Designing a minibinder against an ArnR1-like winged helix-turn-helix protein

The target is an ArnR1-like winged helix-turn-helix domain-containing protein from Archaeoglobales.

Target sequence: MEELIGHITSNRSKIKVLEVLSRKSADIRTISKITRIPLKILEGVVKELEADGILRDEDGELKITERGLRVIANLKGI

Starting minibinder sequence: SDEARQETLAGLEAIRDGAQEAIDALEELGADEEEVEDPFFDVLAEPVDGNEALYPVYFVYESLMDIKAEEGLDLAVVMEAFYGHVEEAIAAQ

Modelled complex:
Amino acid sequence: MEELIGHITSNRSKIKVLEVLSRKSADIRTISKITRIPLKILEGVVKELEADGILRDEDGELKITERGLRVIANLKGI
Amino acid sequence: SDEARQETLAGLEAIRDGAQEAIDALEELGADEEEVEDPFFDVLAEPVDGNEALYPVYFVYESLMDIKAEEGLDLAVVMEAFYGHVEEAIAAQ
Repeated sequence: MEELIGHITSNRSKIKVLEVLSRKSADIRTISKITRIPLKILEGVVKELEADGILRDEDGELKITERGLRVIANLKGI
Repeated sequence: SDEARQETLAGLEAIRDGAQEAIDALEELGADEEEVEDPFFDVLAEPVDGNEALYPVYFVYESLMDIKAEEGLDLAVVMEAFYGHVEEAIAAQ
């Protein structure tokens, strides 16, 4: 948990993505519009979060996982 | 190519100008940090979206904002450091 929290807090874009996904699932283009993160950069951010088990891609719909919910809860709104 | 280099330079100059405007708002006008950072992010993200040569600049900004959060720095300090980085990138073109 602490290792994942450190990983998230060192990347501002990851936090923005998780804040969106903690409220709703969405496709990557919708997340790009909400966060204003350029799509190509967002693809890399999402890939890293998927690799850490923090979100998953269900046919283009990105969803926060139970692990992801615990991570964002511990960050207390970082 | 010379066209790609000129596009990169134009993007860097737009980002530098936006960073200067953010610094002025914070230091001269006393603007709230959120009121400055939010529109500045659009100034940064727009040229980056179309140009992979600018990705390193985006990541430097992201890293500085991470440091800001960790150390409790003022946004003006971050923007001045970022401005300096962008000027170095312009000079390297």

All structures and effects on binding described here are computed predictions, not measurements.

Round 1 applies Asp49Ile, Tyr58Phe and Glu62Thr to the starting design, the initial reference. Binder Asp49 rests on target Pro38, Tyr58 on Pro38 and Ile41, and Glu62 grazes target Ser13. Predicted binding is much weaker, and the model cannot place the binder reliably. Each edit removes polar atoms, but their effects cannot be separated.

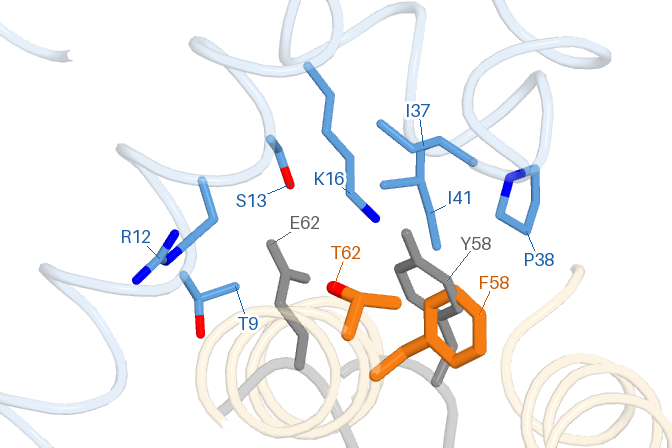
Tyr58Phe and Glu62Thr near target Ser13, Pro38 and Ile41, with old side chains gray, new ones orange and target residues blue. Only one of the repeated predictions is pictured each time, with dashes for its possible hydrogen bonds; only those that persist from model to model count as bonds in the text.

Round 2 combines Ala45Val, at a contact with target Pro38, with Glu62Lys, beside target Ser13. The variant is expected to be a far weaker binder, with no dependable pose. Valine may crowd the proline, or lysine may be repelled by target Arg12 and Lys16.

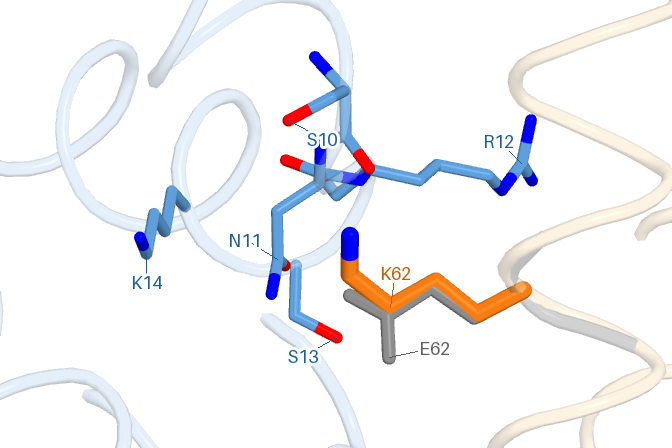
Glu62Lys overlaid on the reference pose, near target Arg12 and Ser13.

In round 3, Glu62Tyr alone replaces the side chain that brushes target Ser13. This design is predicted to bind worse. The tyrosine lies against target Thr9, Arg12 and Lys16 and the pose shifts, suggesting that the ring fits only by displacing the binder.

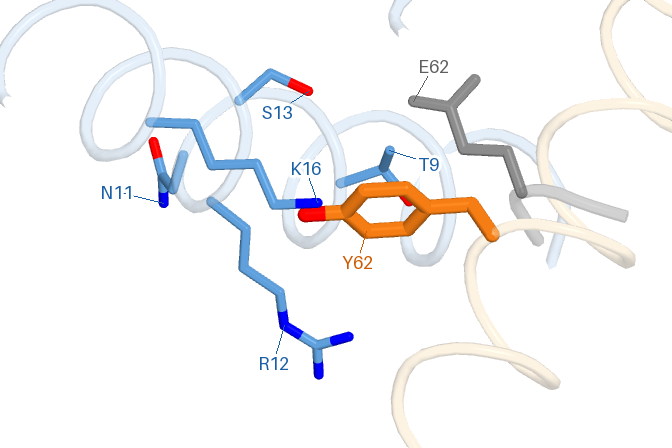
Glu62Tyr with target Thr9, Arg12 and Lys16.

Round 4 makes Asp42Gln, Val48Tyr and Tyr55Asp. Asp42 has no stable partner, Val48 touches target Pro38, and Tyr55 covers target Lys40 and Ile41. Predicted binding is far weaker, and the binder's placement becomes uncertain. Added bulk at the proline or a charge beside the isoleucine could each be responsible.

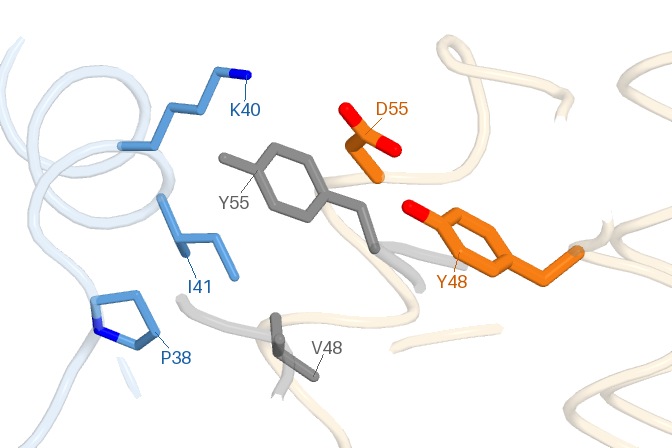
Val48Tyr and Tyr55Asp with target Pro38, Lys40 and Ile41.

Round 5 pairs Tyr58Leu, at the ring lying on target Pro38 and Ile41, with Asp66Asn, at a marginal contact with target Arg12. The result is expected to be a much weaker binder, and no convincing complex emerges. Losing either the aromatic surface or the charge near arginine might explain it.

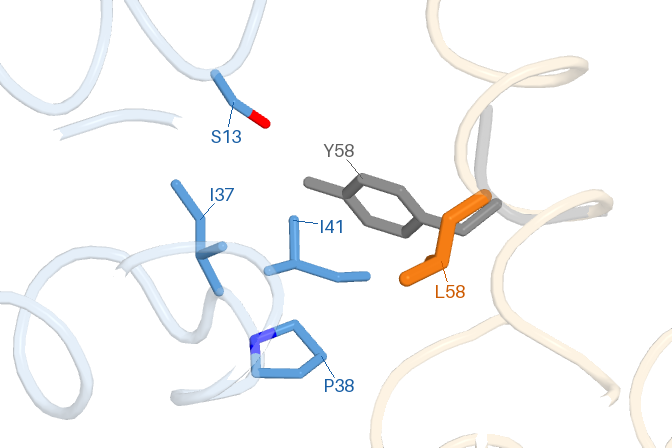
Tyr58Leu overlaid on the reference pose, near target Ile37, Pro38 and Ile41.

In round 6, Phe41Tyr adds a hydroxyl to the binder ring that sits against target Arg36 and Ile37. The design is predicted to bind much worse and lacks a trustworthy pose. Since this is the only edit, the site probably has no room or no partner for the hydroxyl.

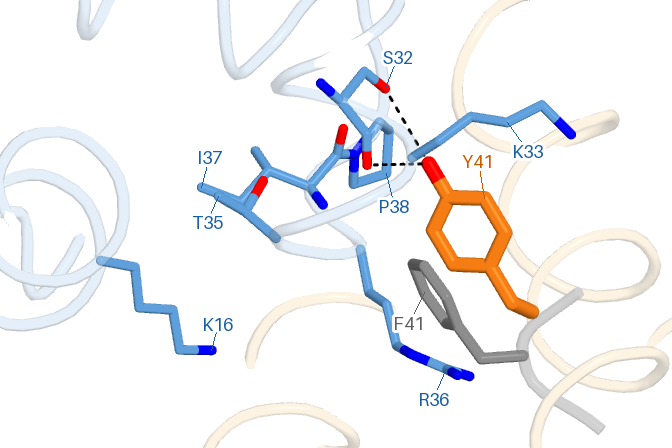
Phe41Tyr with target Arg36, Ile37 and Pro38.

Round 7 tests Asp49Asn, where the aspartate leans on target Pro38. Predicted binding is stronger, and this design becomes the reference. Asn49 contacts target Pro38 and Lys40 and hydrogen-bonds to the backbone of Leu39 and Lys40, at the start of a target helix. The neutral amide, which can both donate and accept hydrogen bonds, apparently suits this exposed backbone better than a carboxylate.

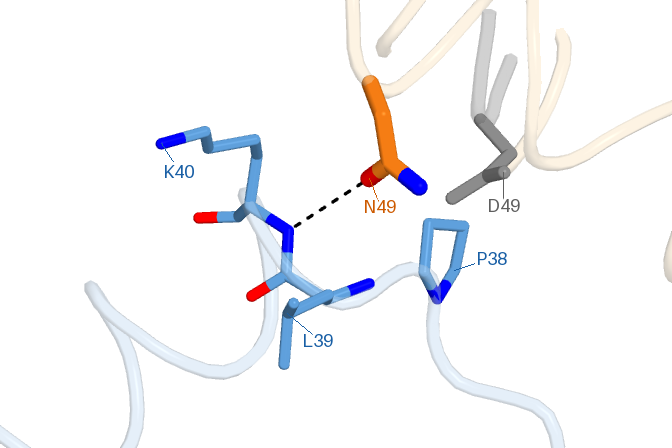
Asp49Asn with target Pro38, Leu39 and Lys40.

Round 8 brings together Ala45Val, Tyr58Ile and Glu62Lys. Ala45 touches target Pro38. In the new reference, Tyr58 hydrogen-bonds to the target Arg36 backbone and covers Ile37, Pro38 and Ile41, while Glu62 hydrogen-bonds to target Ser13 and forms a salt bridge with Lys16. The variant is predicted to bind far worse, with no reliable pose. The liabilities suspected in round 2 recur, and isoleucine cannot supply the tyrosine's hydrogen bond.

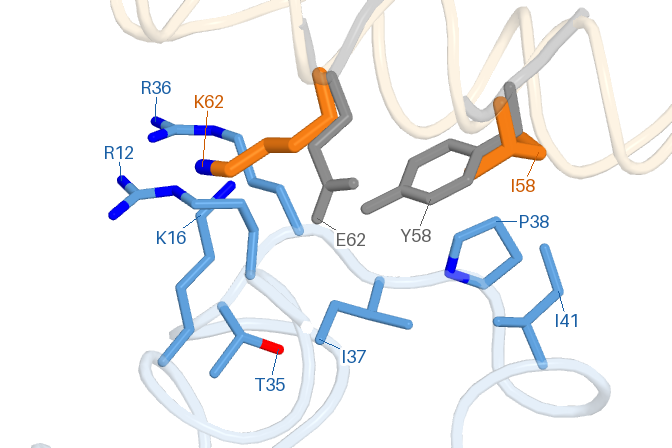
Tyr58Ile and Glu62Lys overlaid on the reference pose, near target Lys16, Arg36 and Pro38.

Round 9 introduces Glu52Lys, at a position without steady target contact, and Glu62Asp, at the partner of target Ser13 and Lys16. The design is expected to be a stronger binder, and both edits enter the reference. Asp62 keeps the Lys16 salt bridge but loses the Ser13 bond, Lys52 finds no lasting partner, and binder Asn49 now also packs against target Leu39. A shorter residue 62 may let the binder settle closer, although neither edit is isolated.

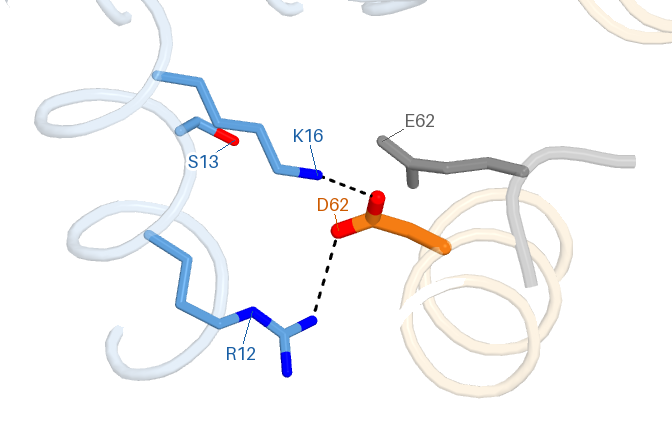
Glu62Asp with target Arg12, Ser13 and Lys16.

Round 10 makes Asp38Glu, Tyr55Leu and Pro56Ala. Binder Asp38 forms a salt bridge with target Arg36, Tyr55 lies on target Ile41, and Pro56 grazes target Glu2. Predicted binding is much weaker, and the pose is unresolved. Leucine may cover Ile41 less well than a ring, or removing the proline may alter the binder's third helix.

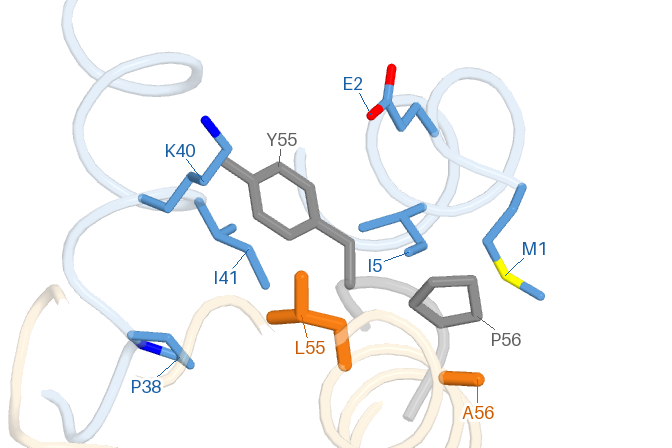
Tyr55Leu and Pro56Ala with target Glu2, Lys40 and Ile41.

Round 11 combines Pro39Ala, Asp62Ser and Glu88Gln. Only Asp62 has a steady target contact, its salt bridge with Lys16. This variant is predicted to bind better and becomes the reference with all three edits. Ser62 hydrogen-bonds to target Lys16, while Ala39 and Gln88 stay out of contact. A charge at 62 thus seems dispensable, though the gain could equally come from alanine steadying the binder's second helix.

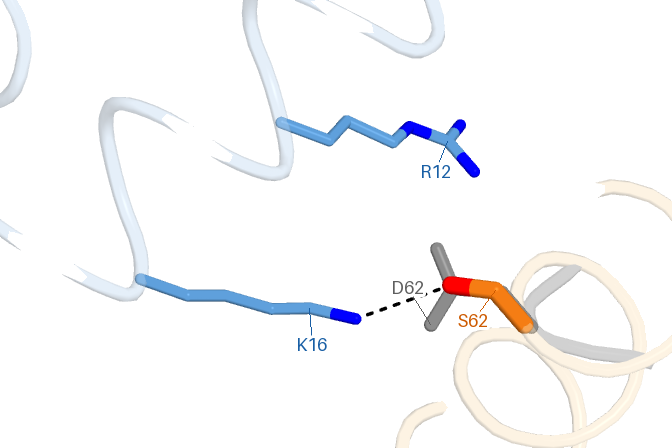
Asp62Ser with target Arg12 and Lys16.

In round 12, Asn49Ala removes the amide that packs along target Pro38, Leu39 and Lys40 and bonds to the backbone of the latter two. Predicted binding is far weaker. Alanine keeps only a faint contact with Lys40, which points to the lost packing and hydrogen bonds as the cause.

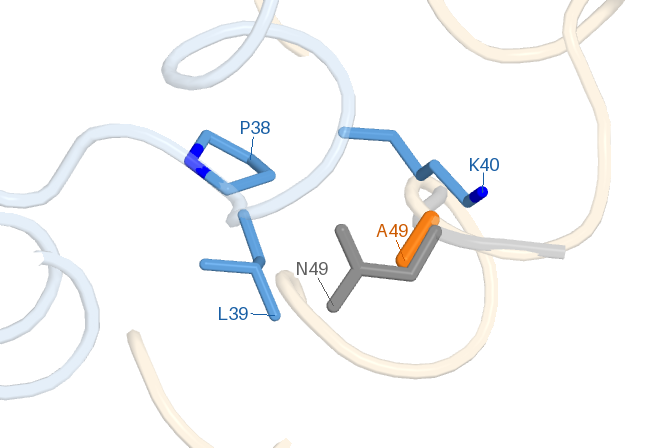
Asn49Ala with target Pro38, Leu39 and Lys40.

Round 13 applies Asp38Tyr, Asn49Glu and Ser62Asp, changing the partners of target Arg36, the Leu39–Lys40 backbone and Lys16, respectively. The design is expected to be a much weaker binder. Tyr38 merely brushes target Lys33, and Glu49 retains Pro38 and the Leu39 backbone bond but loses Lys40. Asp62 pairs with Lys16 and Arg36, and that arginine leaves binder Glu37 for Tyr58, Met65 and Asp66. The new salt bridges apparently cannot offset the losses at binder positions 38 and 49.

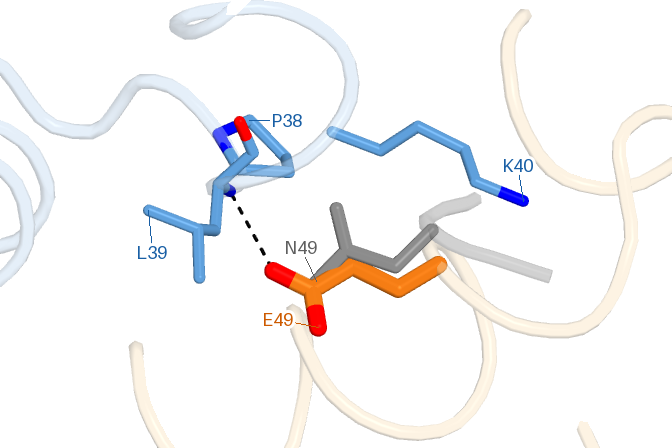
Asn49Glu with target Pro38, Leu39 and Lys40.

Round 14 tries Asn49Val, again replacing the amide bonded to target Leu39 and Lys40. The variant is predicted to bind much worse. Valine only skims target Pro38, Leu39 and Lys40, although binder Asp38 gains a salt bridge with target Lys33. Similar size evidently does not substitute for hydrogen bonding.

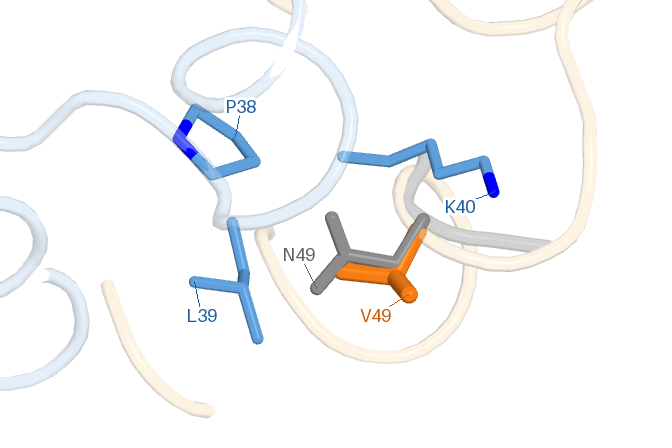
Asn49Val with target Pro38, Leu39 and Lys40.

Round 15 makes Phe41Arg, Val48Ala and Asp66Leu. Phe41 spans target Arg36 to Pro38, Val48 touches Pro38, and Asp66 forms salt bridges with target Arg12 and Lys16. Predicted binding is far weaker, with no credible placement. All three edits alter existing contacts, and the new arginine may also repel target Arg36.

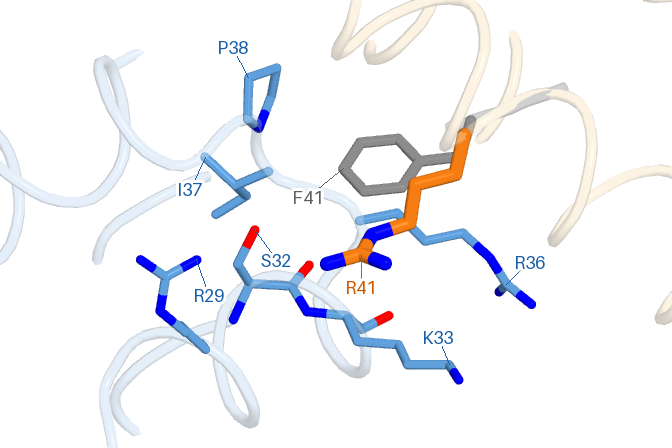
Phe41Arg overlaid on the reference pose, near target Arg36, Ile37 and Pro38.

Round 16 joins Glu34Arg, Phe41Met and Asn49His. Glu34 grazes target Arg36, Phe41 covers the Arg36–Pro38 loop, and Asn49 holds the backbone just beyond it. This is expected to be a far weaker binder, and its pose is uncertain. Histidine may not reproduce the amide's geometry, but the lost phenyl ring and reversed charge are also candidates.

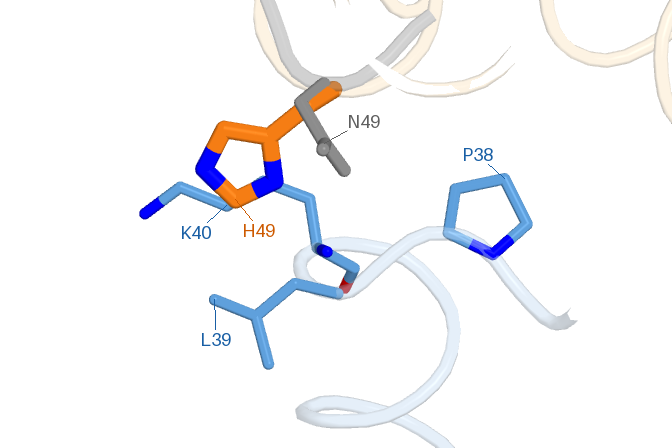
Asn49His overlaid on the reference pose, near target Pro38, Leu39 and Lys40.

In round 17, Tyr55Leu, Tyr58Glu and Phe59Glu replace three rings surrounding target Ile41. Tyr58 also contacts target Pro38 and the Arg36 backbone, and Phe59 touches target Thr9. The design is predicted to bind much worse and has no well-defined pose. Two carboxylates would probably be costly to bury against this nonpolar patch.

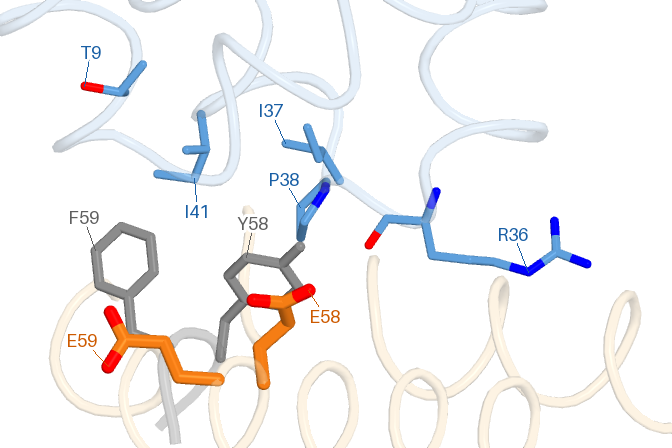
Tyr58Glu and Phe59Glu with target Thr9, Pro38 and Ile41.

Round 18 pairs Leu29Glu, in a binder loop with no stable target contact, with Tyr55Phe, on target Ile41. Predicted binding is essentially unchanged, and the reference stays. Phe55 lies against target Lys40 and Ile41, while Glu29 finds no partner. The ring at 55 seems to matter more than its hydroxyl.

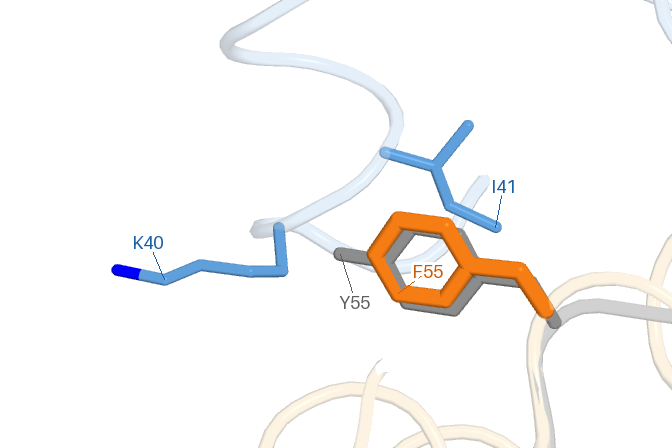
Tyr55Phe with target Lys40 and Ile41.

Round 19 tests Asp38Glu alone, lengthening the acid paired with target Arg36. The variant is predicted to bind about as well, and the edit is not kept. Glu38 only just reaches Arg36, and binder Glu37 stops packing against it. That salt bridge therefore seems expendable, and the loss in round 10 more likely arose from Tyr55Leu or Pro56Ala.

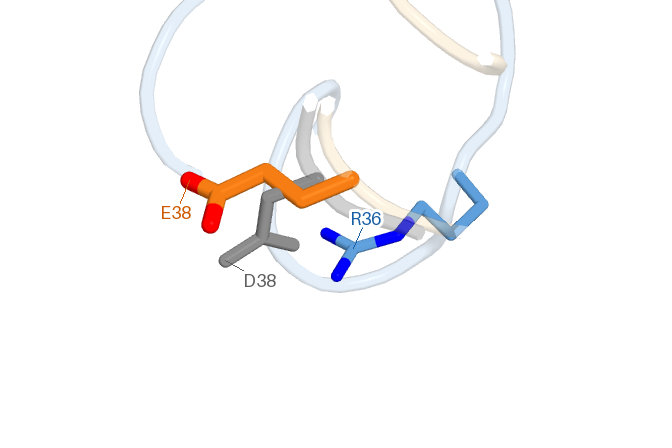
Asp38Glu with target Arg36.

The best design overall comes from round 11. It differs from the start by Pro39Ala, Asp49Asn, Glu52Lys, Glu62Ser and Glu88Gln, has a confidently modelled interface, and is expected to be a much stronger binder.

Final sequence: SDEARQETLAGLEAIRDGAQEAIDALEELGADEEEVEDAFFDVLAEPVNGNKALYPVYFVYSSLMDIKAEEGLDLAVVMEAFYGHVEQAIAAQ

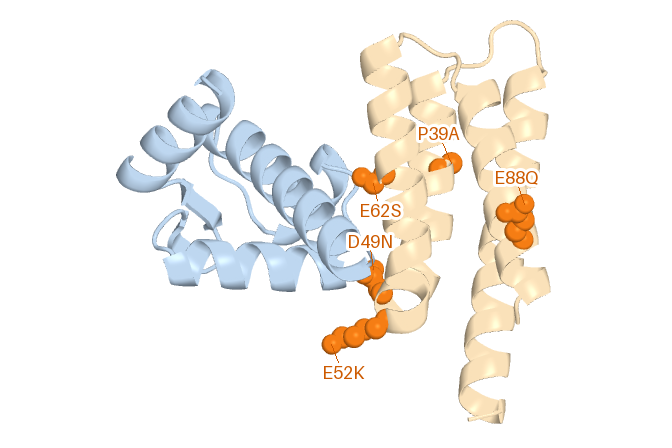
The final complex, with the target pale blue, the binder pale orange and side chains that differ from the start as orange spheres.

The predictions favor a binder that encloses target Arg36 to Ile41 with nonpolar side chains while hydrogen-bonding to its backbone. The clearest preferences are asparagine at binder position 49, against the Leu39–Lys40 backbone, and phenylalanine rather than tyrosine at 41, over the target loop. Evidence from combined edits supports keeping compact Ala45 and Val48 against target Pro38, and rings around target Ile41: tyrosine or phenylalanine at 55, tyrosine at 58 and phenylalanine at 59.

At the basic rim, the favored design places acids at binder positions 37 and 38 near target Arg36, an acid at 66 near Arg12 and Lys16, and a small polar residue at 62 facing Lys16. The predictions argue against nonpolar residues at 49, a bulky ring at 62 and, less directly, positive charge facing that rim or acids in the aromatic cluster.